The target is a surface lipoprotein assembly modifier from Pasteurellaceae. Its binding site consists mostly of strands, with a few loop residues.

Target sequence: MSRGFMWARTPKQFFYLGSDFMAERTKVRQYGSDSKSLRLGWGQEWNWGISSRLGLSIMKREFKDIAKLGNLNLFSFGKRREDKIYGVNLSLWKRDWHIWGITPKLQLSWRKQDSNIPEMYSYTQKNVNMLFEKTF

Starting minibinder, 67 residues: SRERALRRFADMFVDEEASARGIPPEEVAQLSPDEKLEAALDTLRRAGRPAIVAGPDNLAIFFETPN

Predicted complex (target, then binder):
């Protein structure tokens, strides 16, 4: 289930707020998980022909049960895995650049995953990507 | 213009919905502006009764979609 709100405040300024809830079911219940997420978006056309889009997200993921026997061997914990996932994405492009019907977009992303089992599941990623999007 | 604003709206809408569904941005980038507009309209139609408040130069949409 997802709920969303999108607001074009002006023809050049857009905002997005979304929330999502997902339950992943497995035939073995101990591997199932529940996730909640919130996402914020901001799109802006600037006077210089530059467009930007900023996305922010946070997600919390909780696994339903610990491993029964011989599964996730994190010992005698009795502890459900919980992950908090943070994301920031920035896209930039120049609206009037068209190269053979394609507009290049620069995409910067940052993702951090904090787990309550940090030695195994916590990390940070940073990426720089160039996407090539159809203009026409 | 209103058409340009509508297409920018659809572009942002599709990007956010694809992200919510785990669709890679590379796949979204293969859609043309017309395909993005149609995808946004189809999603809003399937959302049932989206609440829409439109002003002269602004627009707000509240919606619920199945996963």
């Amino acid at each position: 289930m997802s709920r969303g709100f999108m607001w074009a405040r002006t023809p050049k300024q857009f905002f997005y707020l979304g929330s999502d809830f997902m339950a992943e079911r497995t035939k073995v219940r101990q591997y199932g998980s529940d996730s909640k997420s919130l996402r914020l978006g901001w799109g802006q056309e600037w006077n210089w022909g530059i467009s930007s889009r900023l996305g922010l997200s946070i997600m919390k993921r909780e696994f339903k049960d610990i491993a029964k026997l011989g599964n996730l061997n994190l010992f005698s914990f009795g502890k459900r895995r919980e992950d908090k996932i943070y994301g920031v994405n920035l896209s930039l492009w120049k609206r009037d650049w068209h190269i053979w019907g394609i507009t290049p977009k620069l995409q910067l992303s940052w993702r951090k995953q904090d787990s309550n089992i940090p030695e195994m599941y916590s990390y940070t990623q940073k990426n720089v990507n160039m996407l090539f999007e159809k203009t026409f | 213009s209103r058409e340009r604003a509508l297409r920018r709206f659809a572009d942002m809408f599709v990007d956010e919905e694809a992200s919510a569904r785990g669709i890679p941005p590379e796949e979204v980038a293969q859609l043309s502006p017309d395909e993005k507009l149609e995808a946004a309209l189809d999603t809003l139609r399937r959302a049932g009764r989206p609440a829409i408040v439109a002003g002269p130069d602004n627009l707000a949409i509240f919606f619920e979609t199945p996963n």

All structures and binding outcomes described here were computed rather than measured. Each design was made from, and compared with, the best one so far, called the current lead.

The first design changed binder Ala5 to Leu in helix 1. The starting binder could not be placed reliably, so the alanine's contacts were unknown. With leucine introduced, predicted binding was far tighter, and this became the current lead. Leu5 rested against target Phe14, suggesting that the longer nonpolar side chain anchored the helix.

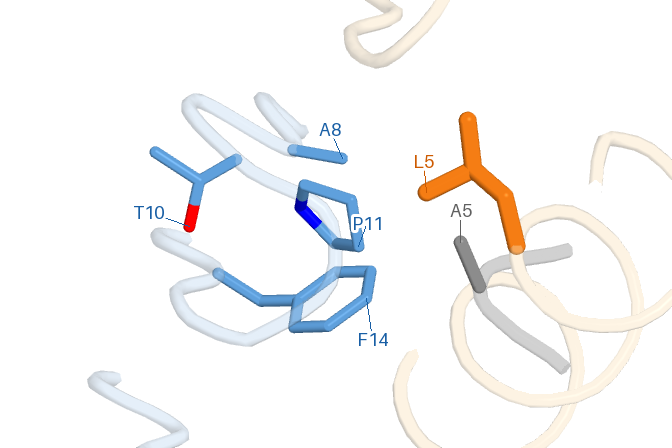
Ala5 to Leu beside target Ala8, Thr10, Pro11 and Phe14, with the old side chain gray, the new one orange and target residues blue. Only one of the repeated predictions is pictured each time, with dashes for its possible hydrogen bonds; the text goes by what most predictions agree on, which may be fewer bonds.

Binder Phe9, which touched target Met6, Ala8 and Phe14 from helix 1, was changed to Arg. This variant was predicted to perform far worse than the current lead. No reliable placement remained, probably because a charge was poorly tolerated in that hydrophobic patch.

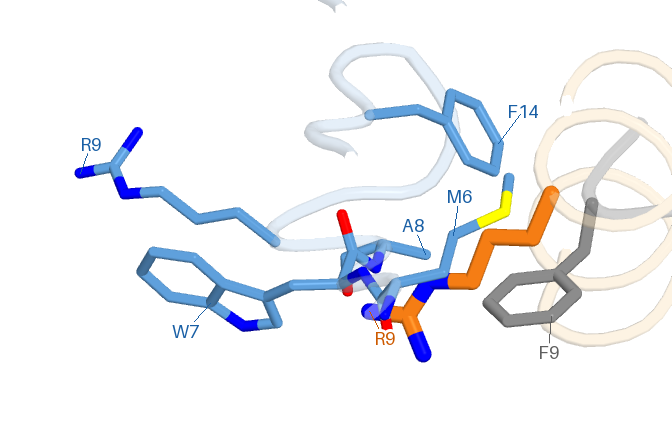
Phe9 to Arg, overlaid on the earlier pose, near target Met6, Ala8 and Phe14.

In binder strand 2, Leu59, whose backbone hydrogen-bonded to that of target Ala8, became Tyr. The change was a large setback for modelled binding. Tyrosine kept the bond and leaned on Ala8, but binder Phe9 lost that residue and binder Glu17 lost its hydrogen bond to target Tyr16. The ring may have displaced helix 1.

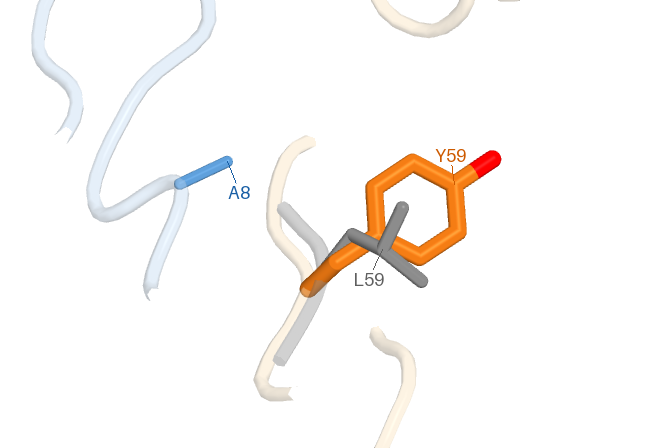
Leu59 to Tyr beside target Ala8.

One design combined Pro33 to Ser, Phe62 to Trp and Phe63 to Trp. Pro33, in binder helix 3, had touched target Thr135 and Phe136. In strand 2, both phenylalanines had touched target Phe5, with Phe63 also pairing with target Gly4. With all three introduced, predicted binding held steady, and none was kept. Trp63 additionally reached target Met6 and Tyr16, Trp62 stayed on Phe5, and Ser33 only grazed Phe136, so gains and losses may have cancelled.

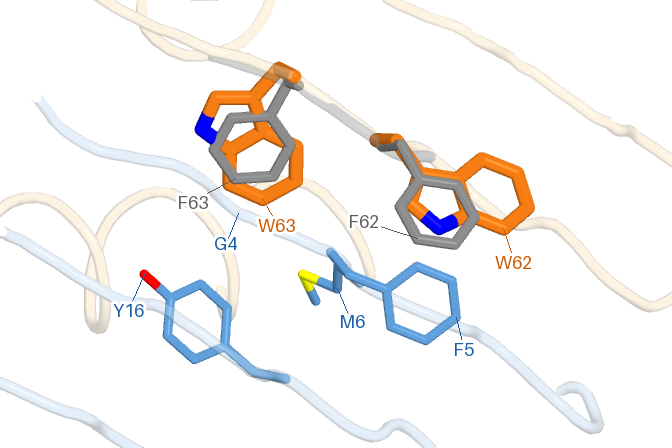
Phe63 to Trp and Phe62 to Trp with target Gly4, Phe5, Met6 and Tyr16.

Binder Glu64, a strand 2 residue that touched target Met1 and formed a salt bridge with target Arg3, was shortened to Asp. The variant performed on par with the current lead in the prediction and was not adopted. Aspartate lost Met1 but preserved the bridge, suggesting that charge mattered more than length.

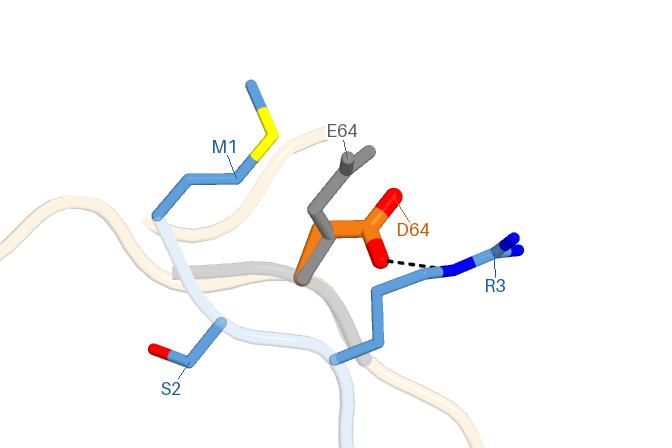
Glu64 to Asp near target Met1, Ser2 and Arg3.

The neighbouring Thr65, paired through its backbone with target Ser2, was changed to Tyr. This was a setback for computed binding. The pairing survived and the ring lay against Ser2, but binder Phe9 lost target Ala8 and Phe14. Bulk at the strand's end may have disturbed the helix's seating.

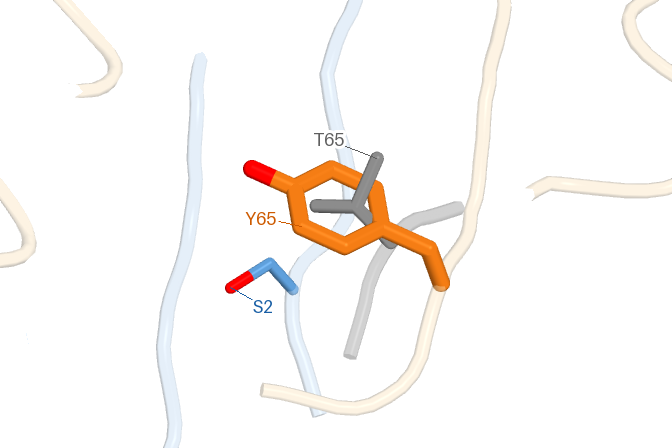
Thr65 to Tyr beside target Ser2.

Binder Asn58, a loop residue resting on target Arg9, became Glu. With this change, predicted binding loosened. Glutamate retained Arg9 and added packing and a hydrogen bond with target Trp7, so the contacts did not explain the decline.

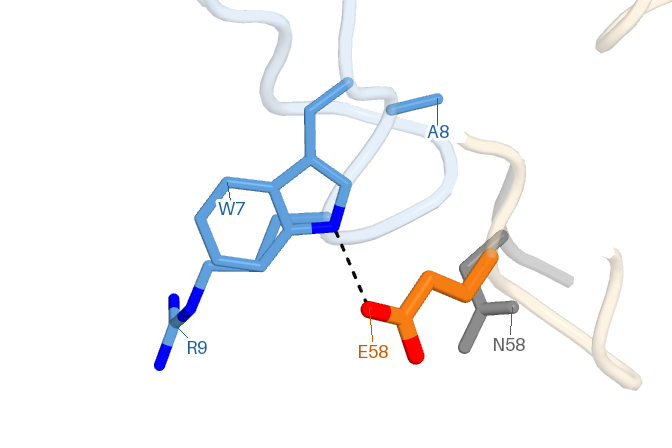
Asn58 to Glu near target Trp7, Ala8 and Arg9.

Binder Phe63, which lay against target Gly4 and Phe5, was next changed to Trp alone. The variant was predicted to outperform the current lead and replaced it. Tryptophan kept the backbone bond to Gly4 and extended to target Met6 and Tyr16, probably covering more nonpolar surface. Its earlier companion changes had apparently masked this benefit.

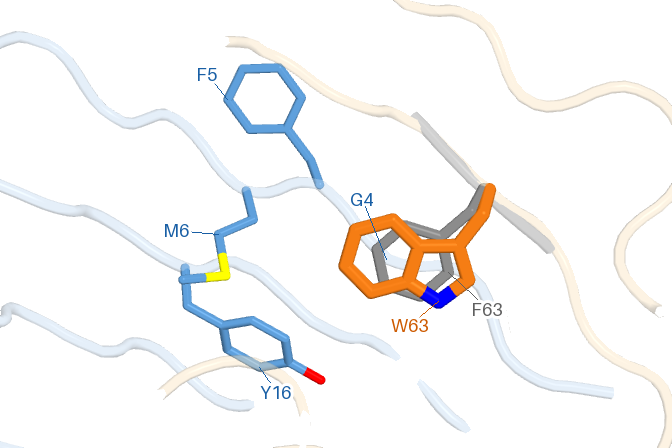
Phe63 to Trp among target Gly4, Phe5, Met6 and Tyr16.

Binder Thr65, still paired with target Ser2, was changed to Ile. This was neutral for predicted binding, and threonine stayed. The backbone bond persisted, and isoleucine, beta-branched like threonine, plausibly fitted this strand position more easily than tyrosine had.

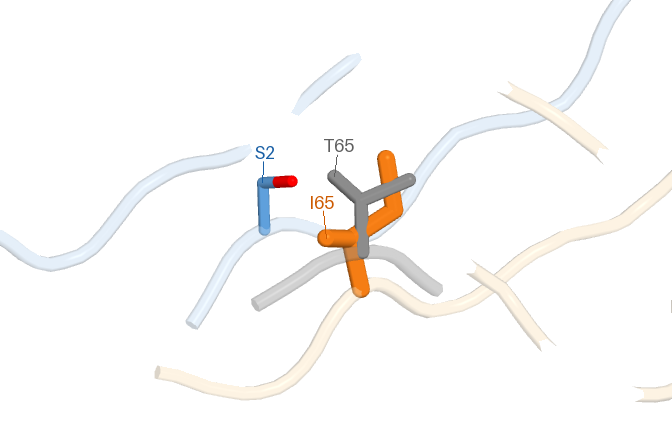
Thr65 to Ile beside target Ser2.

Binder Phe9, now touching target Met6 and Phe14, became Ser. With serine in place, modelled binding was far looser. It only brushed target Met6, Ala8 and Phe14, and binder Asp11 lost its salt bridge to target Lys105. Like arginine, serine presumably failed to supply the hydrophobic cover this patch needed.

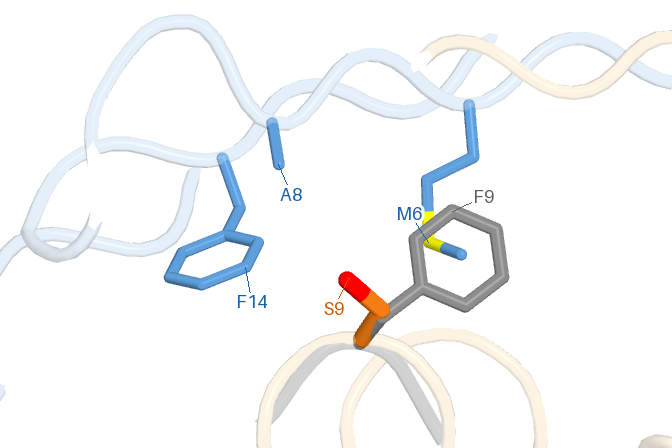
Phe9 to Ser near target Met6, Ala8 and Phe14.

Binder Glu64, the salt-bridge partner of target Arg3, was changed to Leu. This variant fared far worse than the current lead in the prediction. Leucine found no lasting contact, the binder shifted, and its Asp11 parted from target Lys105. Since aspartate had been tolerated, the missing negative charge was the likely cause.

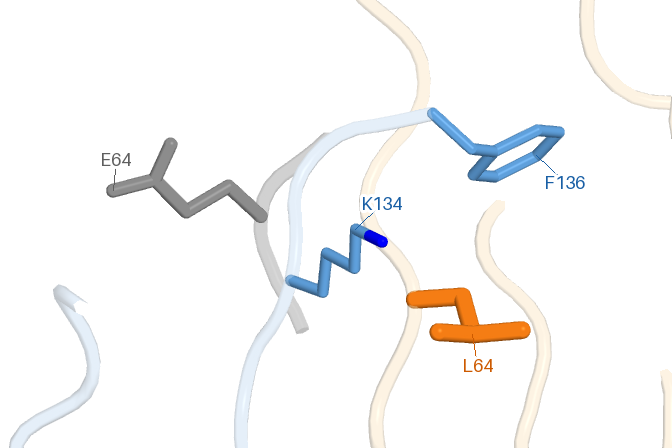
Glu64 to Leu, with the old binder overlaid on the new pose and target Lys134 and Phe136 drawn.

In binder strand 2, Ile61, whose backbone bonded to that of target Met6, became Leu. The swap set predicted binding back. That bond held, but binder Glu17 lost target Tyr16 and binder Ala20 lost target Arg39. The altered branching may have nudged helix 1 in this particular design.

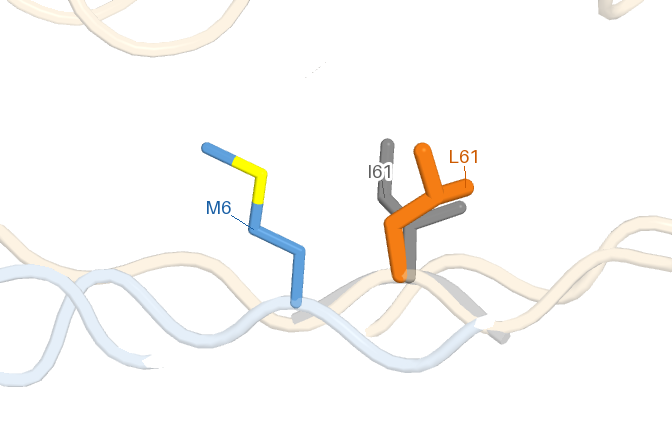
Ile61 to Leu beside target Met6.

Another design combined Asp11 to Ile, Glu16 to Arg and Phe62 to Tyr. In binder helix 1, Asp11 had bridged target Arg53 and Lys105 while sitting near the like-charged target Glu133, and Glu16 had touched target Tyr16. Binder Phe62 had contacted target Arg3 and Phe5. With these changes, expected binding was steady, and none was carried forward. Arg16 kept Tyr16 and hydrogen-bonded to target Asn89, while Ile11 and Tyr62 made only glancing contacts. The new bond and reduced repulsion may have offset the lost bridges.

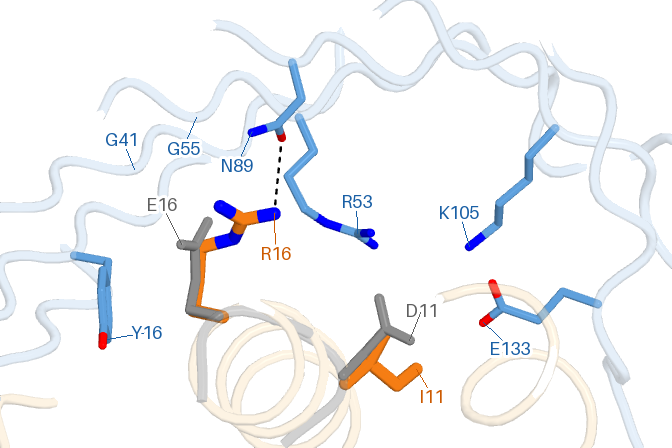
Glu16 to Arg and Asp11 to Ile near target Tyr16, Arg53, Asn89, Lys105 and Glu133.

Phe9 to Leu, Ser19 to Arg and Ala40 to Leu were also made together. Binder Phe9 had touched target Met6 and Phe14, whereas Ser19 in helix 1 and Ala40 in helix 3 had no consistent target partner. The variant was predicted to perform better and became the current lead. Leu9 covered target Met6, Ala8 and Phe14, Arg19 reached target Asn89, and Leu40 met Met6. Binder Arg4 also gained a salt bridge to target Glu45. Broader packing may have helped, but no single change could be credited.

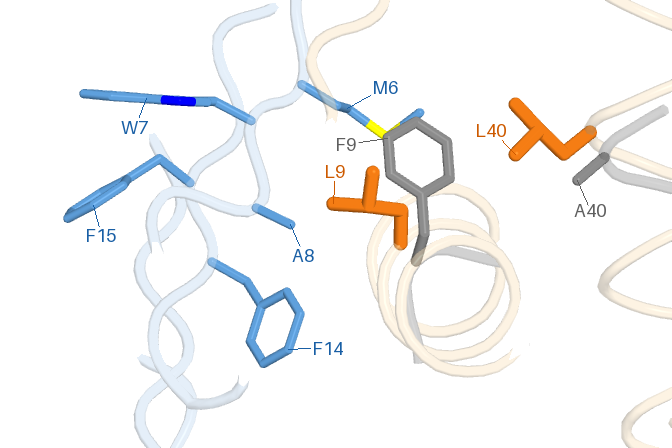
Phe9 to Leu and Ala40 to Leu near target Met6, Ala8 and Phe14.

Binder Leu40, resting on target Met6, was enlarged to Phe. The change was neutral for computed binding, so leucine remained. Phenylalanine also touched Met6, suggesting that either hydrophobic side chain served there.

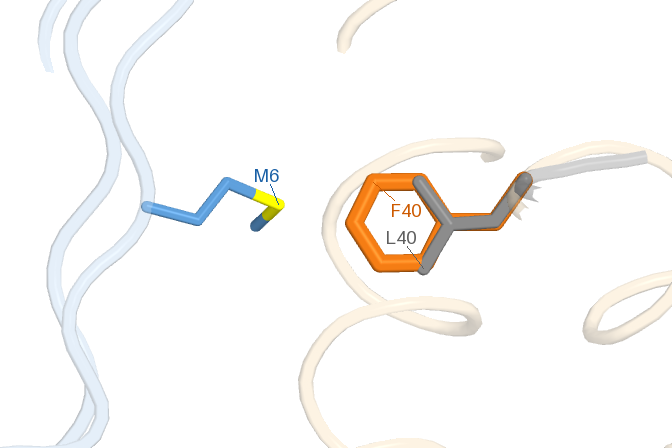
Leu40 to Phe beside target Met6.

Binder Ile61, still paired with target Met6, was changed to Leu in this newer background. Predicted binding stayed about level, and isoleucine was retained. The backbone bond persisted, while binder Met12 gained contact with Met6 and binder Leu40 lost it. That exchange may have balanced out, and the cost of this change appeared to depend on its surroundings.

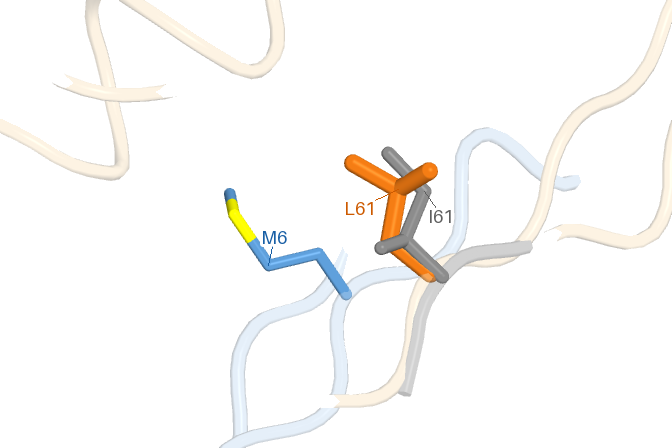
Ile61 to Leu with target Met6.

The best design overall carried Ala5 to Leu, Phe9 to Leu, Ser19 to Arg, Ala40 to Leu and Phe63 to Trp. It ranked far above the start, with a confidently predicted interface.

Final sequence: SRERLLRRLADMFVDEEARARGIPPEEVAQLSPDEKLEALLDTLRRAGRPAIVAGPDNLAIFWETPN

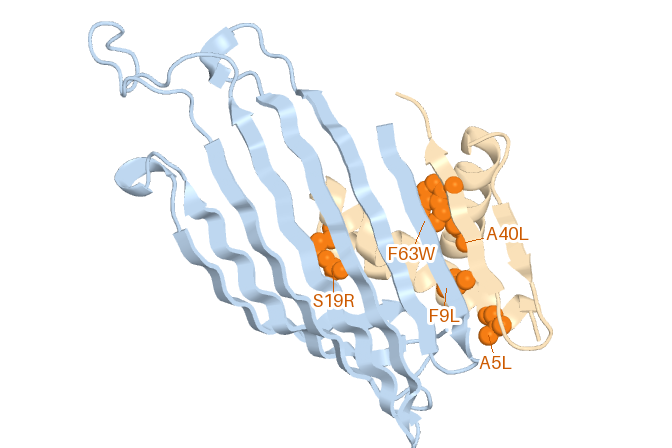
The final complex, with the target pale blue, the binder pale orange and side chains that differ from the start as orange spheres.

The predictions favored a binder strand pairing with the target's N-terminal strand, through backbone bonds from binder positions 59, 61, 63 and 65 to target Ala8, Met6, Gly4 and Ser2. Along it, they preferred tryptophan at 63, reaching target Met6 and Tyr16, and an acidic side chain at 64, facing target Arg3.

They also favored hydrophobic cover over target Met6, Ala8 and Phe14, supplied by leucine at binder position 5 and leucine or phenylalanine at 9, with either also accepted at 40. The changes to avoid in the binder were arginine or serine at 9, loss of the charge at 64, tyrosine at 59 or 65, and glutamate at 58, while isoleucine was the safer choice at 61.